The target is a deazaflavin-dependent oxidoreductase (nitroreductase family) from Haloactinopolyspora alba.

Target sequence: MTPNQQADERGARRPGTPGAFSRWMQRTMNARMIRKVRRGRGEFMGMDVLVLRTVGRRSGQGRETPLAWFDEGSDARLVVASGGGSRNPAWHANLMAHPDQVSIELPGGDVTSVTPQQLDGAEREHAWQRIATAQPRIAKYQSKSERQYPVVRLTPR

Starting minibinder sequence: DNAEFRDFLEEAGISRKEAKKAAYRFAYLIENSDDEDDGEVFAKFKRRFRGLFSGDQLNKFLQFLVDYYLNDGDFFFFDD

A model of the two together, with the target as the first chain:
């Protein structure tokens, strides 16, 4: 899908830019999932969910995003910047711009500061294999995407 | 690009307009079902749309919506 855009003059959008439906759907579903995590219910369809807290890349305002996360056998957690079509999601840009202001909220738990590390090379490939094993459909979407999804390790600080 | 989702809808004989309506209704159920577990919300969705989808197609459609949501909500298919 090639949402386009700038330029709302003709209803066209720049490729990789979410339109009104995508934004509304995200807001609606995110709000519910954040409330569920805060009530201690951090699972959705067998997926573990956390609330990622970042600061907006340009605005500096706090942002909250519910994300599926994947275990790698330590206290660090993996998240994948899938979605957003041809562009990385906003939470990834926020996290990369302000890596010292990242925290996670776990179900019924405290907010914990984390140090994000975007993985590359062999380390990324090993993490990706764990992720793809846990959720085979994400590998399917990756195979159809023109961008390689960033994989980020979130380590408690 | 959501080519797999597009192929699925074509095979199921479901128009983009019908799929968008179902997706809007799913979000509405999500918004109005804070205290229900996910299985109950999904069951309501399935009962509402069993006339549009076969049982297997309905499960697949819901799985696409869920996967898109958990991976940062890539719903661009419905935006243009």
């Amino acid at each position: 899908m090639t949402p386009n855009q700038q330029a709302d003059e003709r209803g066209a959008r720049r490729p990789g830019t979410p339109g009104a439906f995508s934004r509304w759907m995200q807001r609606t579903m995110n709000a519910r999932m954040i409330r569920k995590v805060r009530r201690g219910r951090g699972e959705f369809m067998g997926m573990d969910v956390l609330v990622l807290r970042t600061v907006g890349r340009r605005s500096g305002q706090g942002r909250e995003t519910p994300l599926a996360w994947f275990d790698e056998g330590s206290d660090a957690r993996l998240v994948v910047a899938s979605g957003g079509g041809s562009r990385n999601p906003a939470w990834h840009a926020n996290l990369m711009a302000h890596p010292d202001q990242v925290s996670i909220e776990l179900p019924g738990g405290d907010v914990t500061s984390v140090t994000p590390q975007q993985l590359d090379g062999a380390e990324r490939e090993h993490a990706w294999q764990r992720i793809a094993t846990a959720q085979p459909r994400i590998a399917k979407y990756q195979s159809k995407s023109e961008r390689q999804y960033p994989v980020v390790r979130l380590t408690p600080r | 690009d959501n080519a797999e989702f597009r192929d699925f809808l074509e095979e199921a004989g479901i128009s983009r307009k019908e799929a968008k309506k179902a997706a809007y209704r799913f979000a509405y159920l999500i918004e109005n079902s804070d205290d229900e577990d996910d299985g109950e919300v999904f069951a309501k969705f399935k009962r509402r749309f069993r006339g549009l989808f076969s049982g297997d197609q309905l499960n697949k459609f819901l799985q696409f919506l869920v996967d898109y949501y958990l991976n940062d909500g890539d719903f661009f298919f419905f935006d243009d």

Every structure and outcome below reflects a computational prediction of the interface, not a laboratory measurement.

## Candidate 1: D74E

D74E is evaluated for its effect on binding, and the prediction is unfavorable. In the binder's C-terminal loop, D74 hydrogen bonds to the backbone of target G85, whereas the variant cannot be placed reliably. Glutamate keeps the charge, so its extra length may be the difficulty.

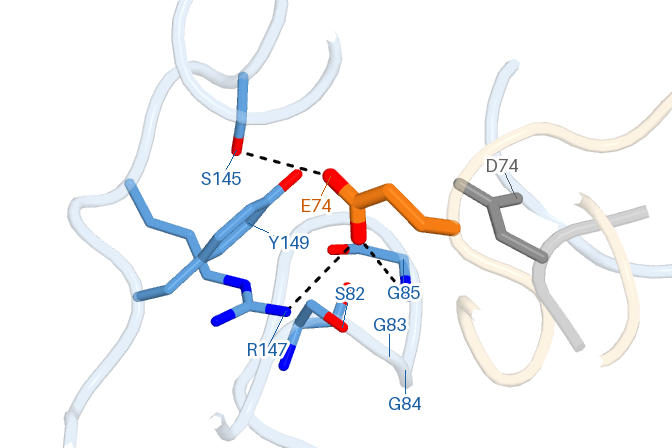
D74E beside target S82 to G85, with the old side chain in gray, the new one in orange and target residues in blue. In every panel, a dashed line is a polar contact in that particular model; only those that persist from model to model count as bonds in the text.

## Candidate 2: D80V

The D80V variant looks like a worse binder than the parent sequence in the prediction. D80, the binder's last residue, hydrogen bonds to target N4. A valine side chain cannot make that bond, and no dependable binding mode emerges.

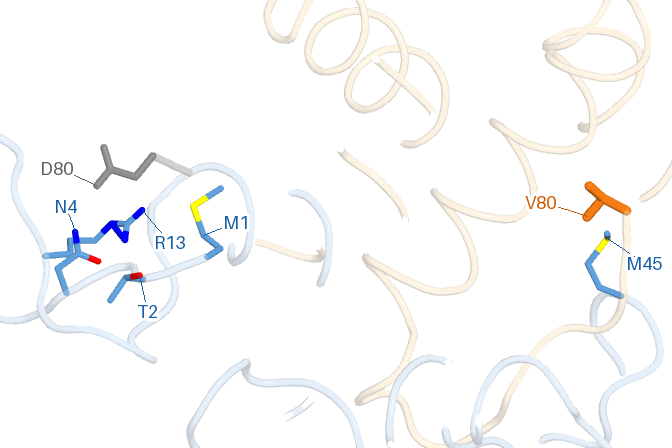
D80V, laid onto the parent pose, near target N4 and R13.

## Candidate 3: D80W

D80W, applied to this binder, yields a looser predicted binder. The bond to target N4 again gives way to an uncertain placement. Since a small and a large hydrophobic residue both fall short, the terminus may prefer a polar or acidic side chain.

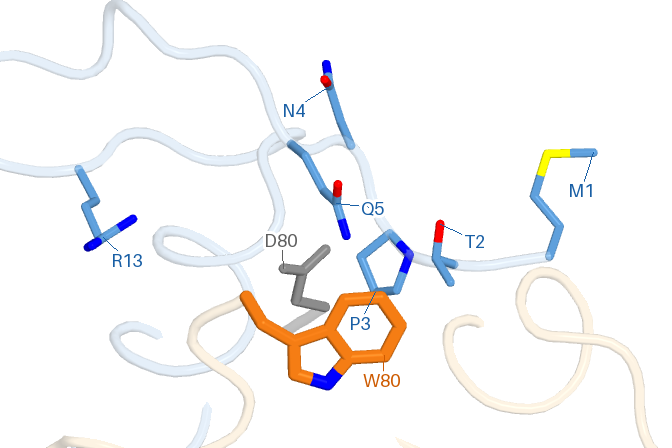
D80W near target M1 to Q5 and R13.

## Candidate 4: F78I

Once F78I is introduced, the modelled interaction weakens. Binder F78 lies against target F21, and with isoleucine the complex has no well-defined arrangement. A branched aliphatic group is probably a poor substitute for a flat ring beside this aromatic partner.

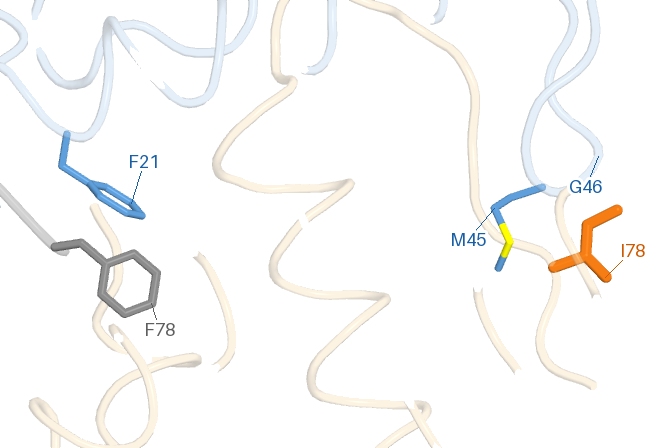
F78I, laid onto the parent pose, near target F21 and M45.

## Candidate 5: A3P

The predicted effect of A3P is that binding gets stronger. A3, at the start of the binder's first helix, has no steady target contact, but P3 rests against target K144. The pose shifts: binder D7 forms a salt bridge with K144 and binder E4 meets target Y141, while binder D34 loses its salt bridge with target R35. Proline is well tolerated in a helix's first turn and may steady this end. A3P enters the parent sequence.

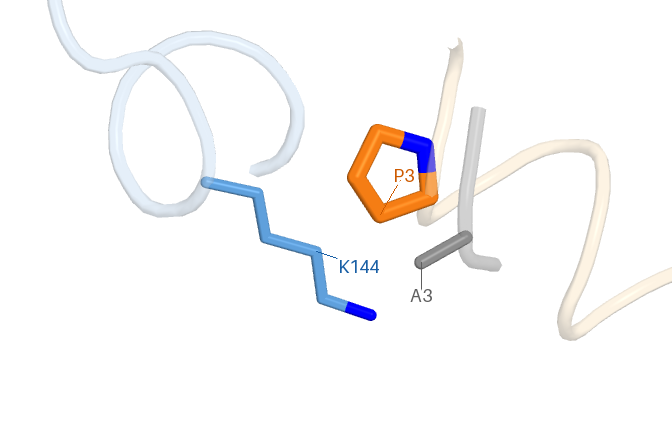
A3P beside target K144.

## Candidate 6: D38N/F76L

Following D38N/F76L, the binder is expected to bind much less tightly. D38, in its third helix, forms salt bridges with target R32 and K36 and touches F44, while binder F76 covers target G16 to P18. The variant has no reliable pose. Losing the charge, the ring or both could be responsible.

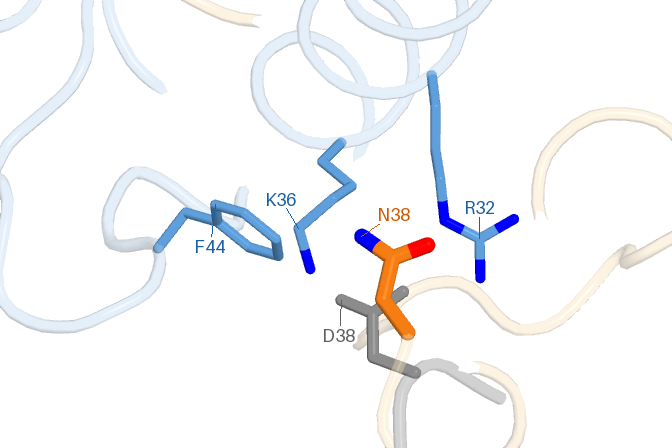
D38N, laid onto the parent pose, with target R32, K36 and F44.

## Candidate 7: D7E/I30V

D7E/I30V is assessed for binding, and the computed call is unfavorable. Binder E7 preserves the salt bridge with target K144. In the second helix, V30 still touches target R32, but exchanges T28 for M29 and lacks the backbone hydrogen bond I30 makes to R32. The contacts change more at position 30, though neither edit is tested alone.

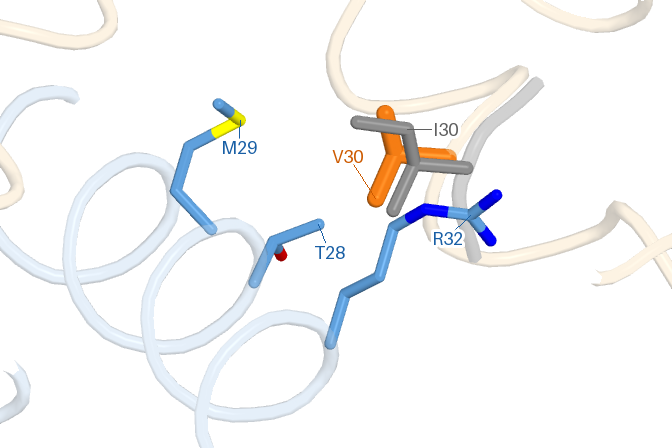
I30V with target T28, M29 and R32.

## Candidate 8: D74S

The D74S variant is predicted to be a far worse binder than the parent sequence. In the shifted pose, binder D74 forms a salt bridge with target R87. Serine cannot supply the charge, and the variant's placement is uncertain. Together with D74E, this suggests that both the charge and the reach of aspartate matter.

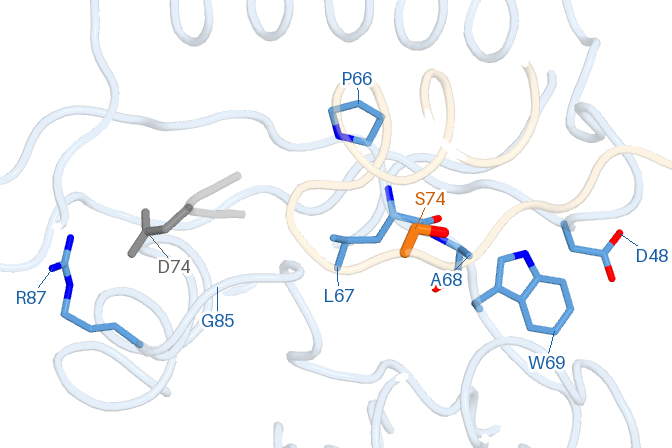
D74S, laid onto the parent pose, near target G85 and R87.

## Candidate 9: D72G

Applied to this binder, D72G yields a tighter predicted complex. D72, just past the fourth helix, leans on target T65, whereas G72 only grazes T65, L67, P89 and W91. Elsewhere, binder E4 gains a hydrogen bond to target Y149, and binder E11 replaces E4 in a salt bridge with target K140. Glycine may let the loop turn more easily or spare it a partly buried charge. D72G joins the parent sequence.

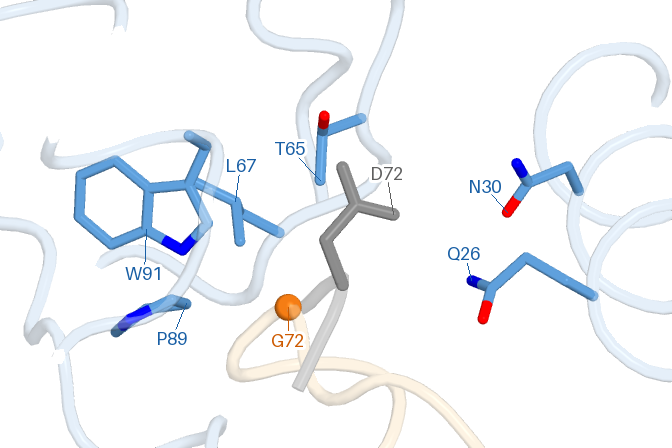
D72G near target T65, L67, P89 and W91.

## Candidate 10: E31I/F75Y

With E31I/F75Y introduced, the modelled interaction weakens sharply. Binder I31 retains contact with target T28 but loses the hydrogen bond and packing that E31 makes with W24. Binder F75 sits against target S22, M25 and Q26, whereas Y75 lies against P18 instead. Both edits give up contacts with the same target helix, and their effects cannot be separated.

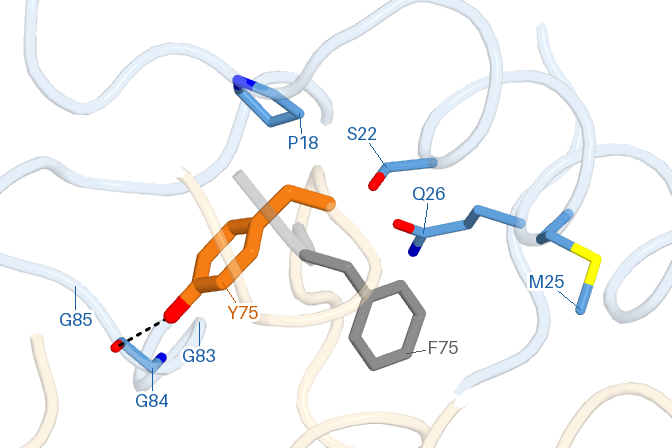
F75Y with target P18, S22, M25 and Q26.

## Candidate 11: N71Y

The predicted effect of N71Y is that binding gets much weaker. N71 ends the binder's fourth helix, hydrogen bonding to target S82 and, through its backbone, to G83 and W91. Y71 trades these bonds for contact with target A68, F70 and I138. The ring may be too large to sit where asparagine does.

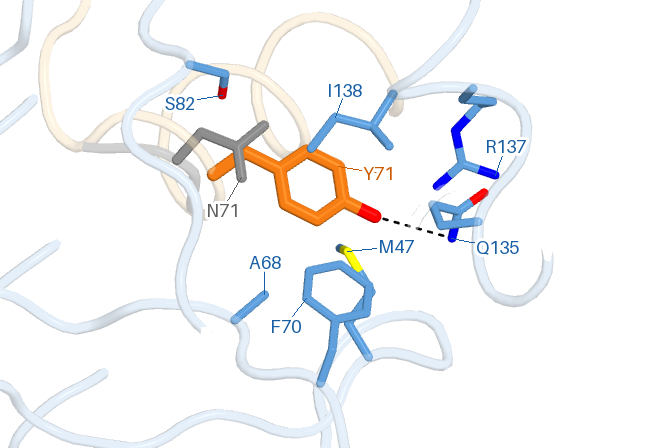
N71Y with target A68, F70, S82 and I138.

## Candidate 12: D38E

After D38E, the binder is expected to hold the target less tightly. Binder E38 keeps the salt bridge with target K36 and the contact with F44, but loses the bridge to R32. The shorter aspartate seems better placed to engage both basic residues at once.

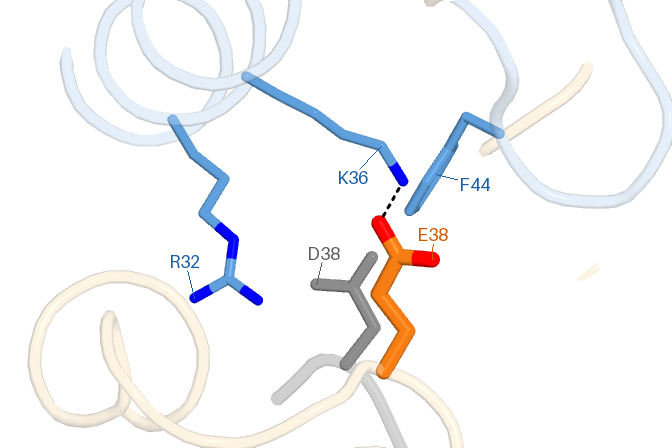
D38E with target R32, K36 and F44.

## Candidate 13: D34P/D67R

D34P/D67R is evaluated next, and the prediction is favorable. In the loop after the binder's second helix, D34 only brushes target R32, and P34 is similarly peripheral, near R32, R35 and R39. In the fourth helix, D67 has a salt bridge with target R137 and a hydrogen bond to Y141, while R67 lies against M47 instead. Binder L65 and L70 gain contacts with target M29 and M33, respectively, and binder D7 pairs with target K140.

A stiffer loop or better hydrophobic packing may outweigh the lost polar bonds, but neither edit can be credited alone. Both pass into the parent sequence.

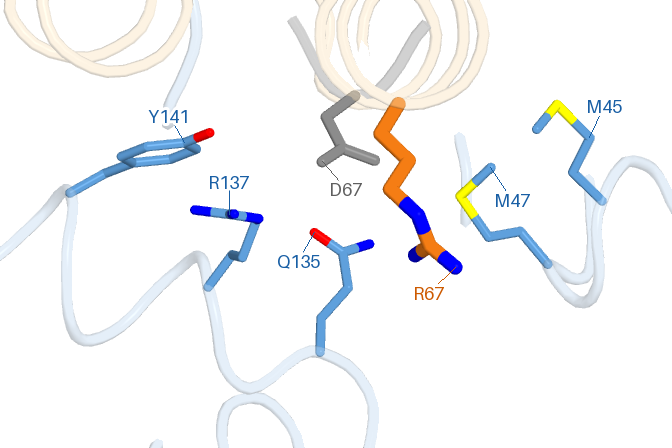
D67R with target M47, R137 and Y141.

## Candidate 14: N71Y

On the updated parent sequence, the N71Y variant looks like a far worse binder in the prediction. Binder N71 now only skims target residues including S82, G83 and W91, and Y71 settles against A68. Binder D7 loses its salt bridges with target K140 and K144. Because N71 has no firm bonds to lose here, bulk is the likelier explanation.

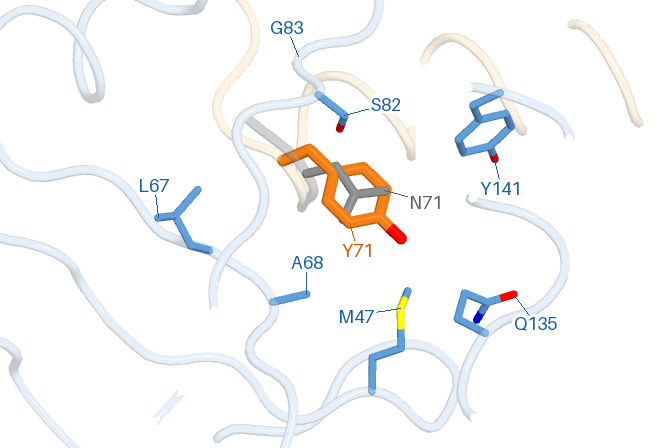
N71Y with target A68, S82 and G83.

## Candidate 15: A27V/N71Y

A27V/N71Y yields a much looser predicted binder. In the binder's second helix, A27 touches target W24 and M25, and V27 extends to T28 and M29 as well. Binder Y71 replaces glancing contacts with packing against target F70, S82, I138 and Y141 and a backbone hydrogen bond to W91. Both salt bridges of binder D7 again disappear, and valine does not rescue the tyrosine.

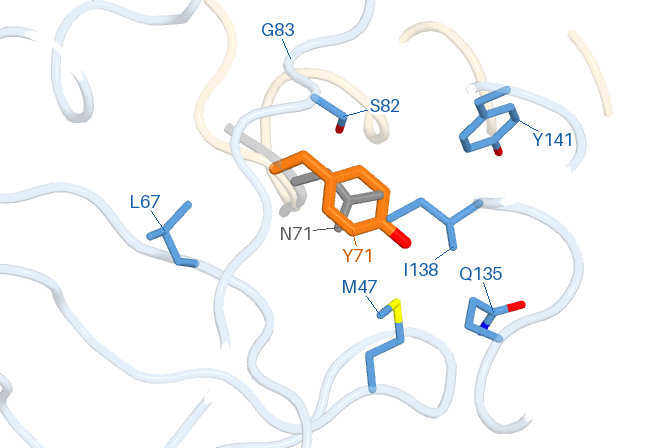
N71Y with target S82, I138 and Y141.

## Candidate 16: A27V

Once A27V is introduced alone, the modelled interaction weakens greatly. Binder V27 again adds target T28 and M29 to W24 and M25. However, the binder's N-terminal region loses contacts, including N2 with target G85, E4 with Y141 and D7 with K140. Valine may hold the two helices too far apart, and its branching is also less suited to a helix than alanine.

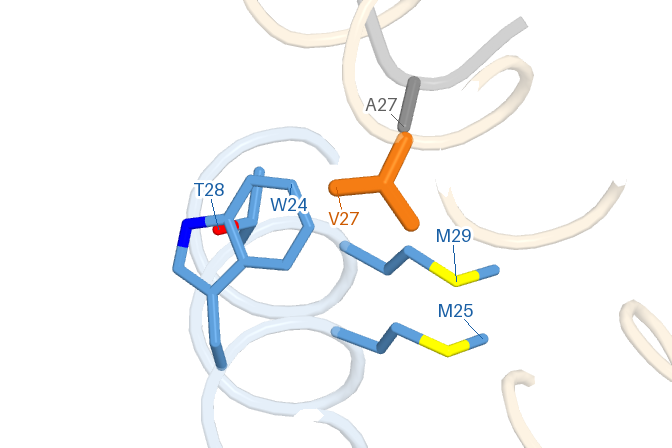
A27V with target W24, M25, T28 and M29.

## What the target asks of a binder

The best design is candidate 13, which carries A3P/D34P/D67R/D72G. It is predicted to bind far better than the starting design, with a confidently modelled interface.

Final sequence: DNPEFRDFLEEAGISRKEAKKAAYRFAYLIENSPDEDDGEVFAKFKRRFRGLFSGDQLNKFLQFLVRYYLNGGDFFFFDD

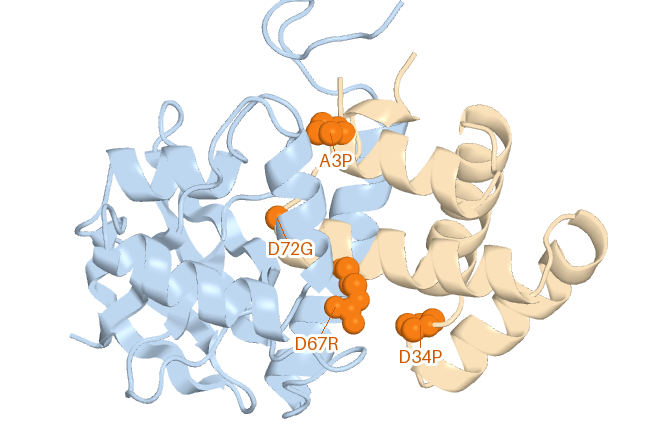
The final complex, with the target in pale blue, the binder in pale orange and side chains that differ from the start as orange spheres.

The predictions favor a hydrophobic core. Binder Y24, A27, L65, F75 and F78 cover the target helix bearing F21, W24, M25 and M29, while binder F42, V66, Y69 and L70 cover target M33, F44, M45 and M47. Position 27 does better with alanine and position 78 with its aromatic ring.

Around this core, the predictions favor acids facing the target's basic residues: binder D7 with K140 and K144, E11 with R137, D35 with R39, and D38 with R32 and K36. Aspartate outperforms glutamate at binder positions 38 and 74, and beats hydrophobic residues at 80, although D74 and D80 make no steady contact in the final model. Acid is not needed everywhere, since glycine is preferred at 72, and proline at 34 with arginine at 67 is preferred as a pair. Proline also suits position 3.

The changes to avoid are added bulk at binder positions 27 and 71, even when it creates new contacts, and loss of the charge at 74. The pairs D38N/F76L, E31I/F75Y and, less severely, D7E/I30V are also disfavored by the predictions.